An aspartate sits on a loop just beyond the end of a helix, offering a negative charge beside a patch of hydrophobic side chains. It marks the site studied here, on a response regulator transcription factor from Slackia exigua. The binder is a nanobody, numbered sequentially along its chain rather than by an antibody scheme.

Target sequence: MGEGRTLEARYNELAGEFKLTPREVEVMMYLYRGRTKAYIAETLFLTENTVRGHAKHLYAELDVHSRRDLLDLIDAVDTDSQRTDARSLRSEG

Starting nanobody: QVQLVESGGALVQPGGSLRLSCAASGFLFSISILRWYRQAPGKEREWVAGMYVRVGYISYEDSVKGRFTISRDDARNTVYLQMNSLKPEDTAVYYCNVKGSGDYWGQGTQVTVSS

All structures and effects on binding are computed, not measured, and reflect how a structure prediction model judges the interface.

In the starting model, that aspartate, target D63, forms a salt bridge with binder R35. Binder I33 and Y52 lie against target F18 and D63, and Y52 also hydrogen bonds to the target backbone. Further along CDR2, binder R54 pairs with target E13 and E17, while binder V55 and Y57 cover the target stretch from D69 to V77.

## Round 1

What follows from changing the binder's R to Y at position 54 and Y to L at position 57?

Binding is predicted to weaken greatly. Before, R54 forms salt bridges with target E13 and E17, and Y57 hydrogen bonds to target D69. The variant cannot be placed reliably, so its contacts are unknown, but losing a positive charge and a hydroxyl beside acidic residues is a plausible cause.

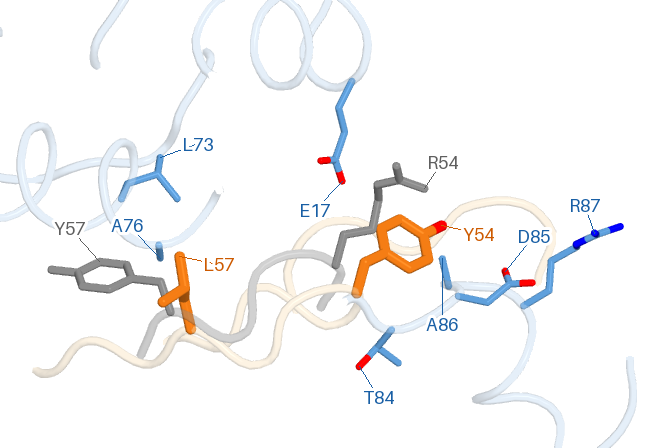
R to Y at position 54 and Y to L at position 57, overlaid on the earlier pose, with old side chains gray, new ones orange and target residues, including E17 and L73, blue. These views use one predicted model apiece and draw its polar contacts as dashes; the discussion ignores those that don't recur across predictions.

## Round 2

How does the starting design respond to Y to L at position 52, R to N at 54, V to I at 55 and Y to M at 57?

The set is predicted to be strongly deleterious. No dependable binding mode emerges. The original Y52 and Y57 both lean on target L73 while making hydrogen bonds nearby, a dual role that leucine and methionine side chains probably cannot fill. The charge of R54 goes too.

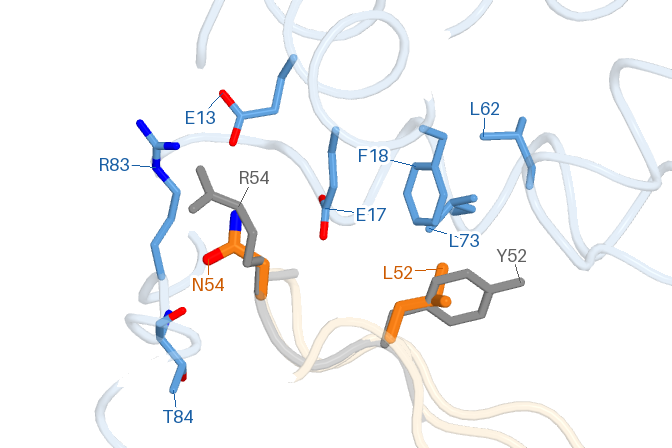
R to N at position 54 and Y to L at position 52, overlaid on the earlier pose near target E13, E17 and F18.

## Round 3

What about F to Y at position 27 with V to I at position 53?

The pair is predicted to strengthen binding and gives the best design so far. V53 only grazes target T84 and A86, whereas the larger I53 rests against target L89 as the binder shifts. Position 27 loses its contact with target R90, and binder K99 its hydrogen bond to the backbone of target E61. The new hydrophobic contact may outweigh these losses, though neither change is tested alone.

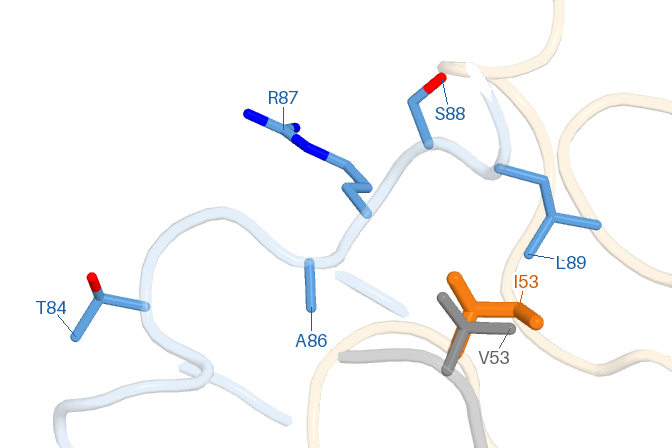
V to I at position 53, with target T84, A86 and L89.

## Round 4

With Y27 and I53 carried forward, what do F to V at position 29 and K to A at position 99 do?

They are predicted to weaken binding sharply. F29 lies against target S88 and K99 against target E61. Shorter side chains may fall short of both, but the variant's position is too uncertain to tell.

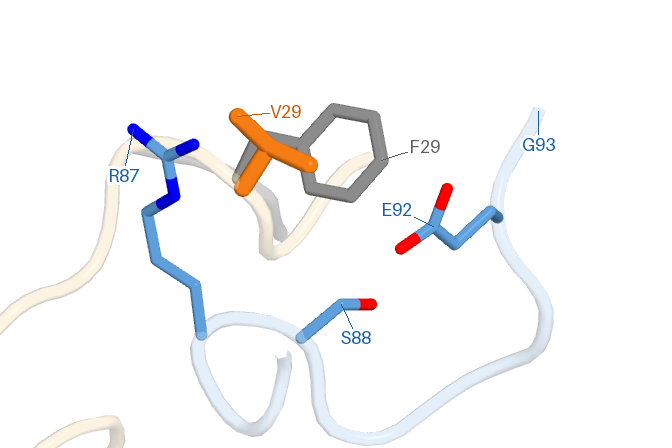
F to V at position 29, overlaid on the earlier pose near target R87 and S88.

## Round 5

What comes of I to L at position 31, R to V at 35, R to F at 54 and S to D at 59?

Predicted binding is far weaker, with no trustworthy placement. The changes remove the arginines that pair with target D63, E13 and E17, and add an acid where S59 skims target D69. A poor charge match is the likely problem.

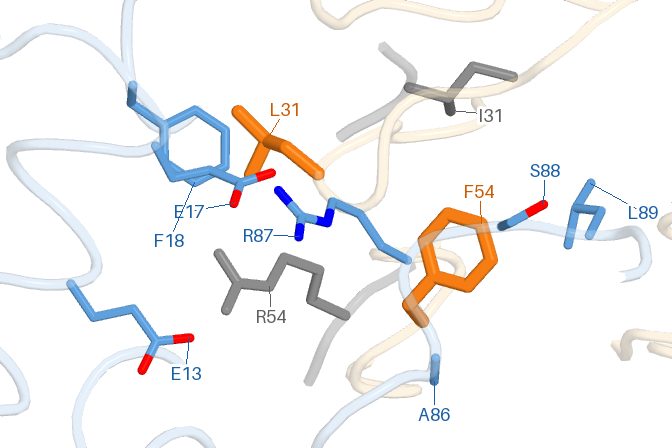
R to F at position 54 and I to L at position 31, overlaid on the earlier pose near target E13, E17 and R87.

## Round 6

How do Y to F at position 27, F to S at 29, I to T at 53 and Y to F at 57 fare?

Together they are predicted to be highly deleterious. The new contacts are unresolved. Phenylalanine lacks the hydroxyl with which Y57 can bond to target D69, and threonine offers target L89 less hydrophobic surface than I53, so either could contribute.

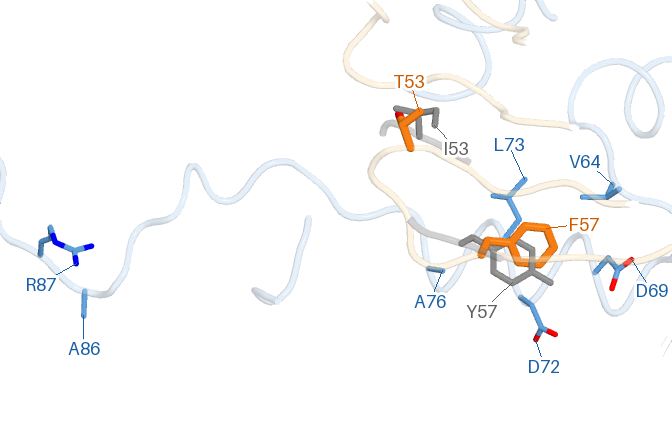
Y to F at position 57 and I to T at position 53, with target D69, D72 and L73.

## Round 7

What is the effect of Y to F at position 27, I to V at 31, L to Q at 34 and V to I at 55?

Binding is predicted to weaken. The binder shifts, and I55 adds target L73 to valine's contacts with target A76 and V77, while positions 31 and 34 lose only marginal contacts. These differences do not explain the result. Position 34 usually faces a nanobody's core, where polar glutamine might unsettle the fold.

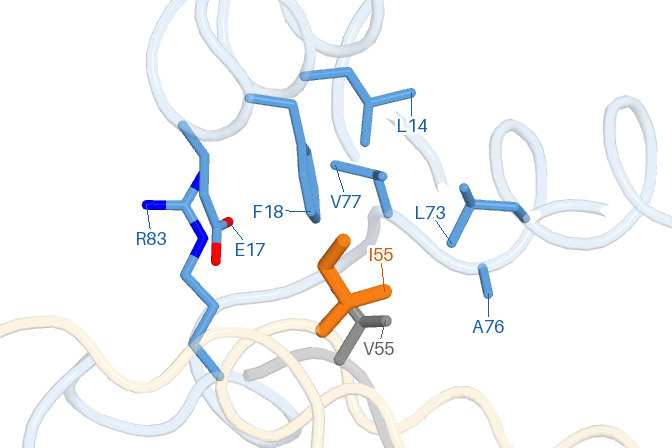
V to I at position 55, with target L73, A76 and V77.

## Round 8

Where do F to E at position 29, I to V at 31, Y to R at 52 and Y to L at 57 lead?

They lead to a large predicted loss of binding and no credible arrangement of the complex. Y52 normally sits against target F18 and L73, a hydrophobic surface that probably suits a ring better than a charged arginine. Leucine also cannot reproduce the side-chain hydrogen bonding of Y57 near target D69.

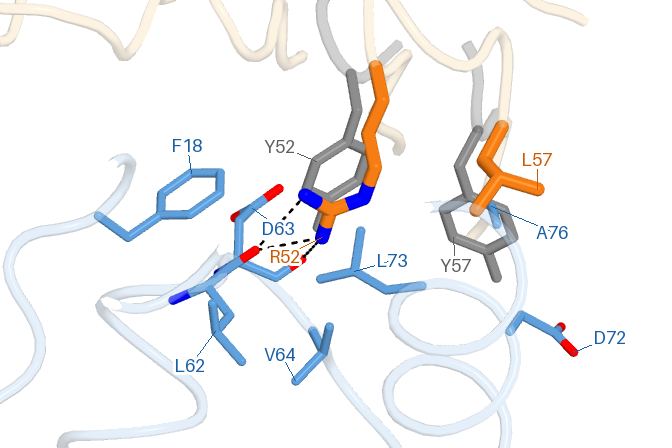
Y to R at position 52 and Y to L at position 57, with target F18, D63 and L73.

## Round 9

What happens with F to Y at position 29, V to Y at 55, G to N at 56 and Y to K at 57?

The combination is predicted to be deleterious. Y55 reaches target E13, L14 and L73 and keeps V77, but leaves A76. K57 still lies along target D72 and L73, without the hydrogen bond to D69, and position 29 lets go of target S88. The wider reach at 55 apparently fails to compensate.

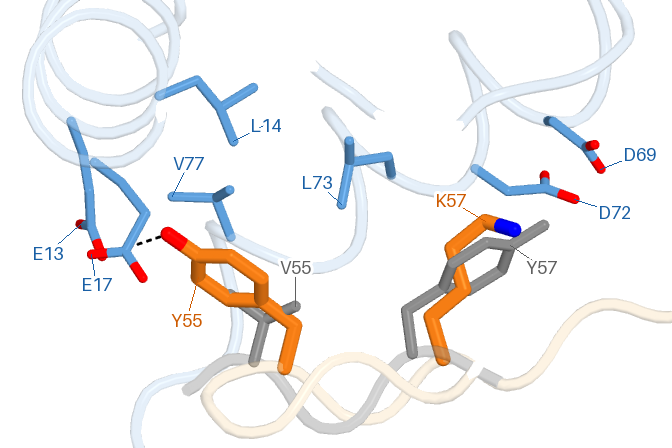
V to Y at position 55 and Y to K at position 57, with target L14, D69, L73 and V77.

## Round 10

How much do Y to F at position 27 and I to L at position 33 matter?

They are predicted to weaken binding. I33 touches target F18 and D63, but L33 retains only the latter. F27 merely brushes target S91, and binder K99 regains its bond to the backbone of target E61. The lost aromatic contact suggests that isoleucine's branching fits this spot better.

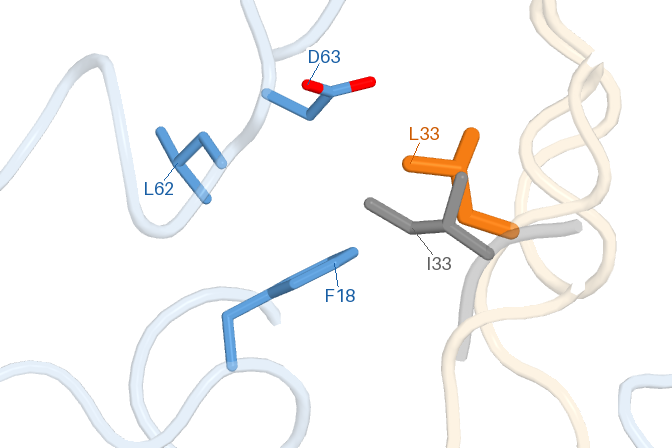
I to L at position 33, with target F18, L62 and D63.

## Round 11

What results from Y to T at position 27, L to W at 28, Y to F at 52 and I to S at 53?

A strongly deleterious effect is predicted, and the binder has no well-defined position. Y52 hydrogen bonds to the backbone of target L62 and D63, presumably through the hydroxyl that phenylalanine lacks. Replacing I53 beside target L89, or adding bulk at 28, could also hurt.

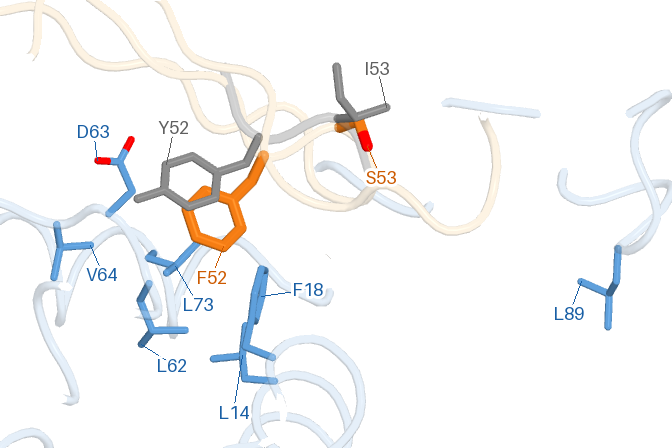
Y to F at position 52 and I to S at position 53, with target F18, L62, D63 and L89.

## Round 12

And I to L at position 33, R to Y at 35, Y to L at 52 and Y to R at 57?

These are predicted to weaken binding severely. I33, R35 and Y52 all converge on target D63, so replacing them together probably dismantles that cluster. The variant's model is too doubtful to show what takes its place.

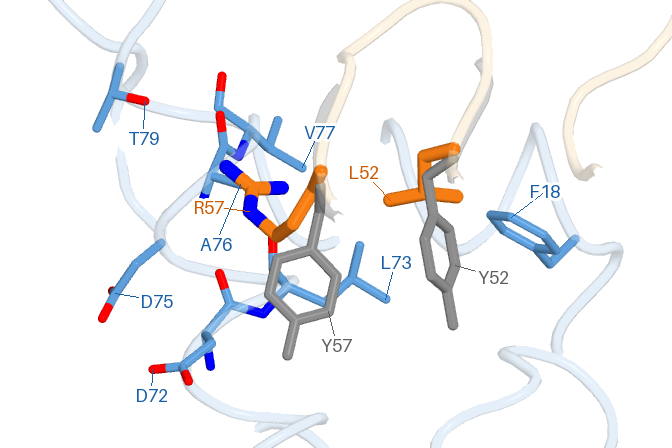
Y to L at position 52 and Y to R at position 57, overlaid on the earlier pose near target F18, D72 and L73.

## Round 13

What does Y to F at position 27 do alongside L to I at position 28?

The pair is predicted to be neutral and is not kept. Position 27 has no stable target contact either way. The faint contacts of L28 with target R87 through R90 disappear, as does that of binder N77 with target L89, suggesting that they contribute little.

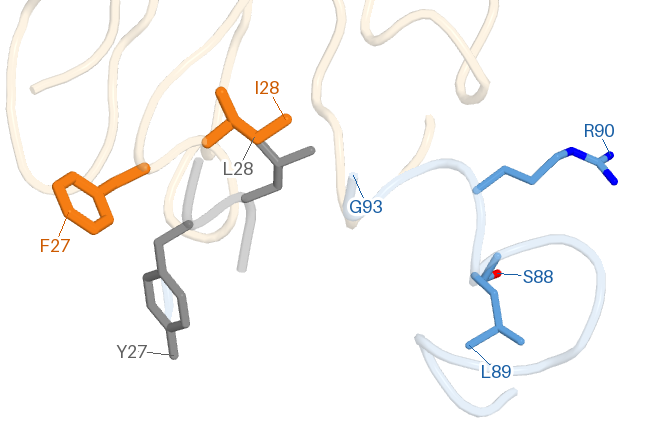
L to I at position 28 and Y to F at position 27, with target S88, L89 and R90.

## Round 14

How does the design respond to Y to F at position 27, F to S at 29, V to I at 55 and G to P at 56?

The changes are predicted to be beneficial, and all enter the best design so far. I55 meets target L73 as well as A76 and V77, and P56 grazes target A76. Position 29 leaves target S88, binder L28 gains target S91, and binder R54 loses its salt bridge to target E13. Fuller hydrophobic packing and a loop stiffened by proline may help, but I55 also appears in the weaker round 7 variant, so credit belongs to the set.

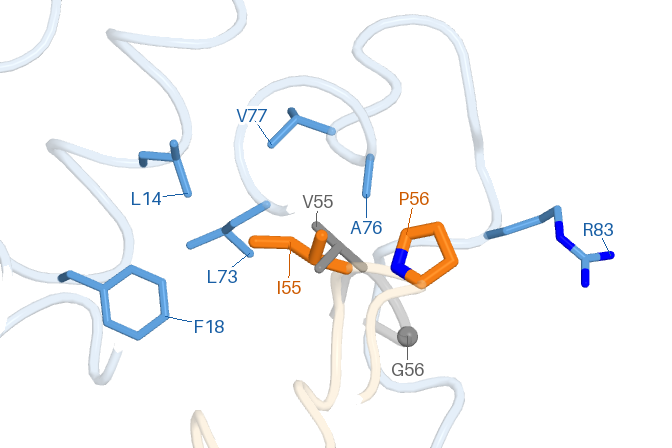
V to I at position 55 and G to P at position 56, with target L73, A76 and V77.

## Round 15

From this new design, what follows from F to H at position 27, S to R at 32, R to K at 35 and I to Q at 55?

Weaker binding is predicted. K35 preserves the salt bridge to target D63, but the binder shifts, and target E17 loses its hydrogen bond from binder position 32 and its salt bridge with binder R54. Q55 bonds to target E17 and the D78 backbone while abandoning target L73 and A76. The new polar contacts seem a poor exchange.

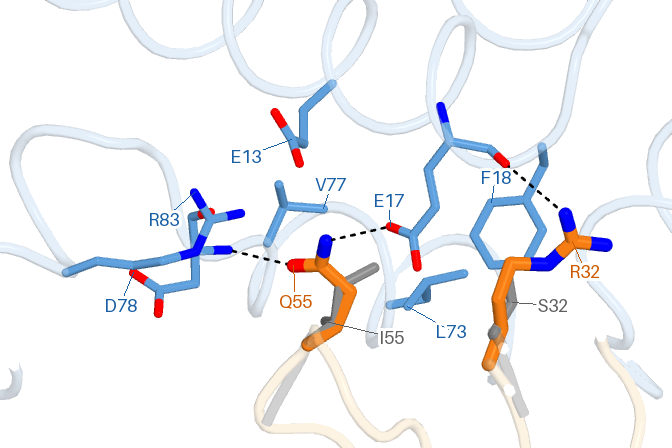
I to Q at position 55 and S to R at position 32, with target E17, F18, V77 and D78.

## Round 16

What about L to M at position 28 with I to M at position 53?

Predicted binding is about unchanged, so the best design so far stands. The binder moves, position 28 gives up target L89 and S91, and position 53 trades contact with target S88 for a light touch on L89. This target loop again appears forgiving.

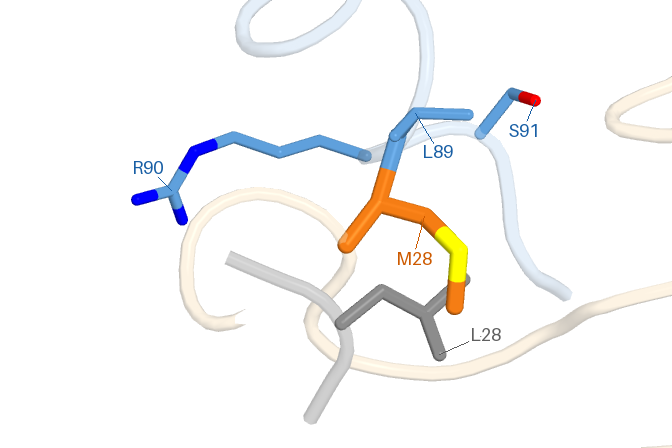
L to M at position 28, with target L89, R90 and S91.

## Round 17

How do R to H at position 35 and Y to H at position 57 fare?

They are predicted to be strongly deleterious. H57 retains tyrosine's contacts with target D69, D72 and L73, while H35 meets target D63 through a hydrogen bond in place of a salt bridge. Histidine is mostly uncharged at neutral pH, so lost attraction may matter, though the contacts hardly explain so large a drop.

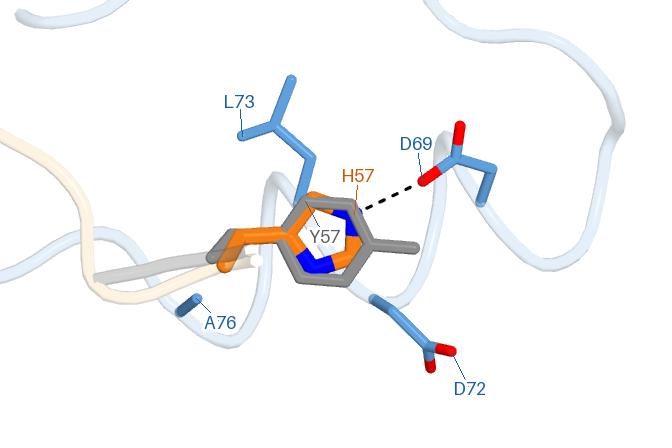
Y to H at position 57, with target D69, D72 and L73.

## Round 18

What is the effect of Y to I at position 52 and K to W at position 99?

Binding is predicted to weaken greatly, leaving no reliable picture of the complex. Isoleucine has neither the ring that Y52 sets against target F18 and L73 nor its hydroxyl, and tryptophan removes a positive charge beside target E61. Either could be responsible.

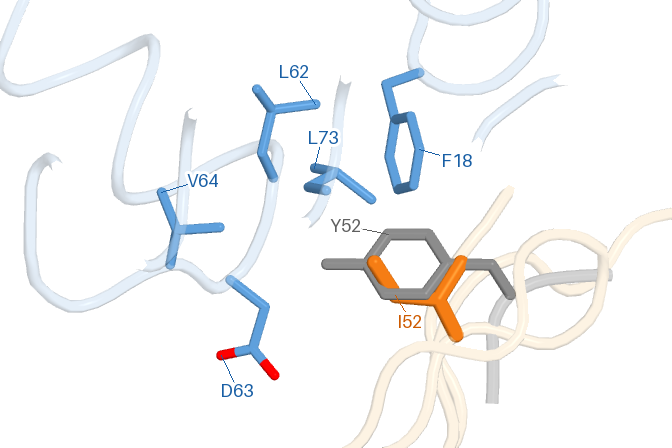
Y to I at position 52, with target F18, L62, D63 and L73.

## The resulting design

The best design overall comes from round 14: QVQLVESGGALVQPGGSLRLSCAASGFLSSISILRWYRQAPGKEREWVAGMYIRIPYISYEDSVKGRFTISRDDARNTVYLQMNSLKPEDTAVYYCNVKGSGDYWGQGTQVTVSS

It differs from the start by F to S at position 29, V to I at 53 and 55, and G to P at 56. It is predicted to bind far better than the starting nanobody, with moderate confidence in the modelled interface.

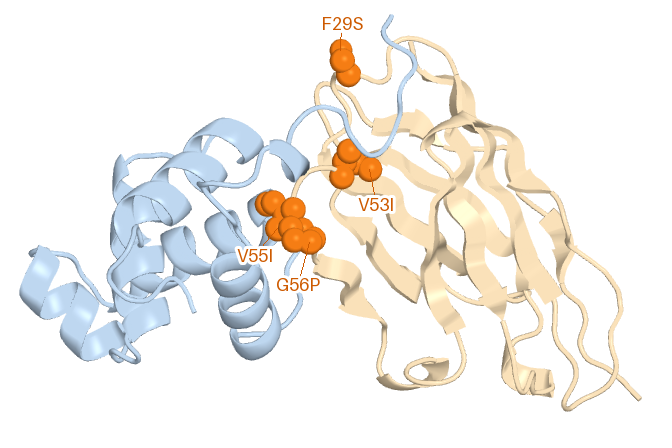
The final complex, with the target pale blue, the binder pale orange and side chains that differ from the start as orange spheres.

## What this target wants

Because every round combines changes, preferences at single positions are inferences. The predictions favor positive binder side chains facing the target's acids, with R35 at target D63 and R54 at target E17, supported by a hydrogen bond from binder S32. They also favor tyrosines where hydrophobic and polar surfaces meet: Y52 against target F18, L73 and the backbone of L62 and D63, and Y57 against target D69, D72 and L73.

Branched hydrophobic residues fill out the interface, with I33 at target F18 and, in the best combination, I55 at target L73, A76 and V77, accompanied by binder I53 and P56. Binder positions 27 and 28 appear to tolerate conservative changes.

The predictions disfavor combinations that remove the charge at binder position 35 or 54, replace either tyrosine, even with phenylalanine, swap I33 for leucine, or put glutamine at 34 or 55. They favor keeping the arginines and tyrosines in place while refining the hydrophobic fit around them.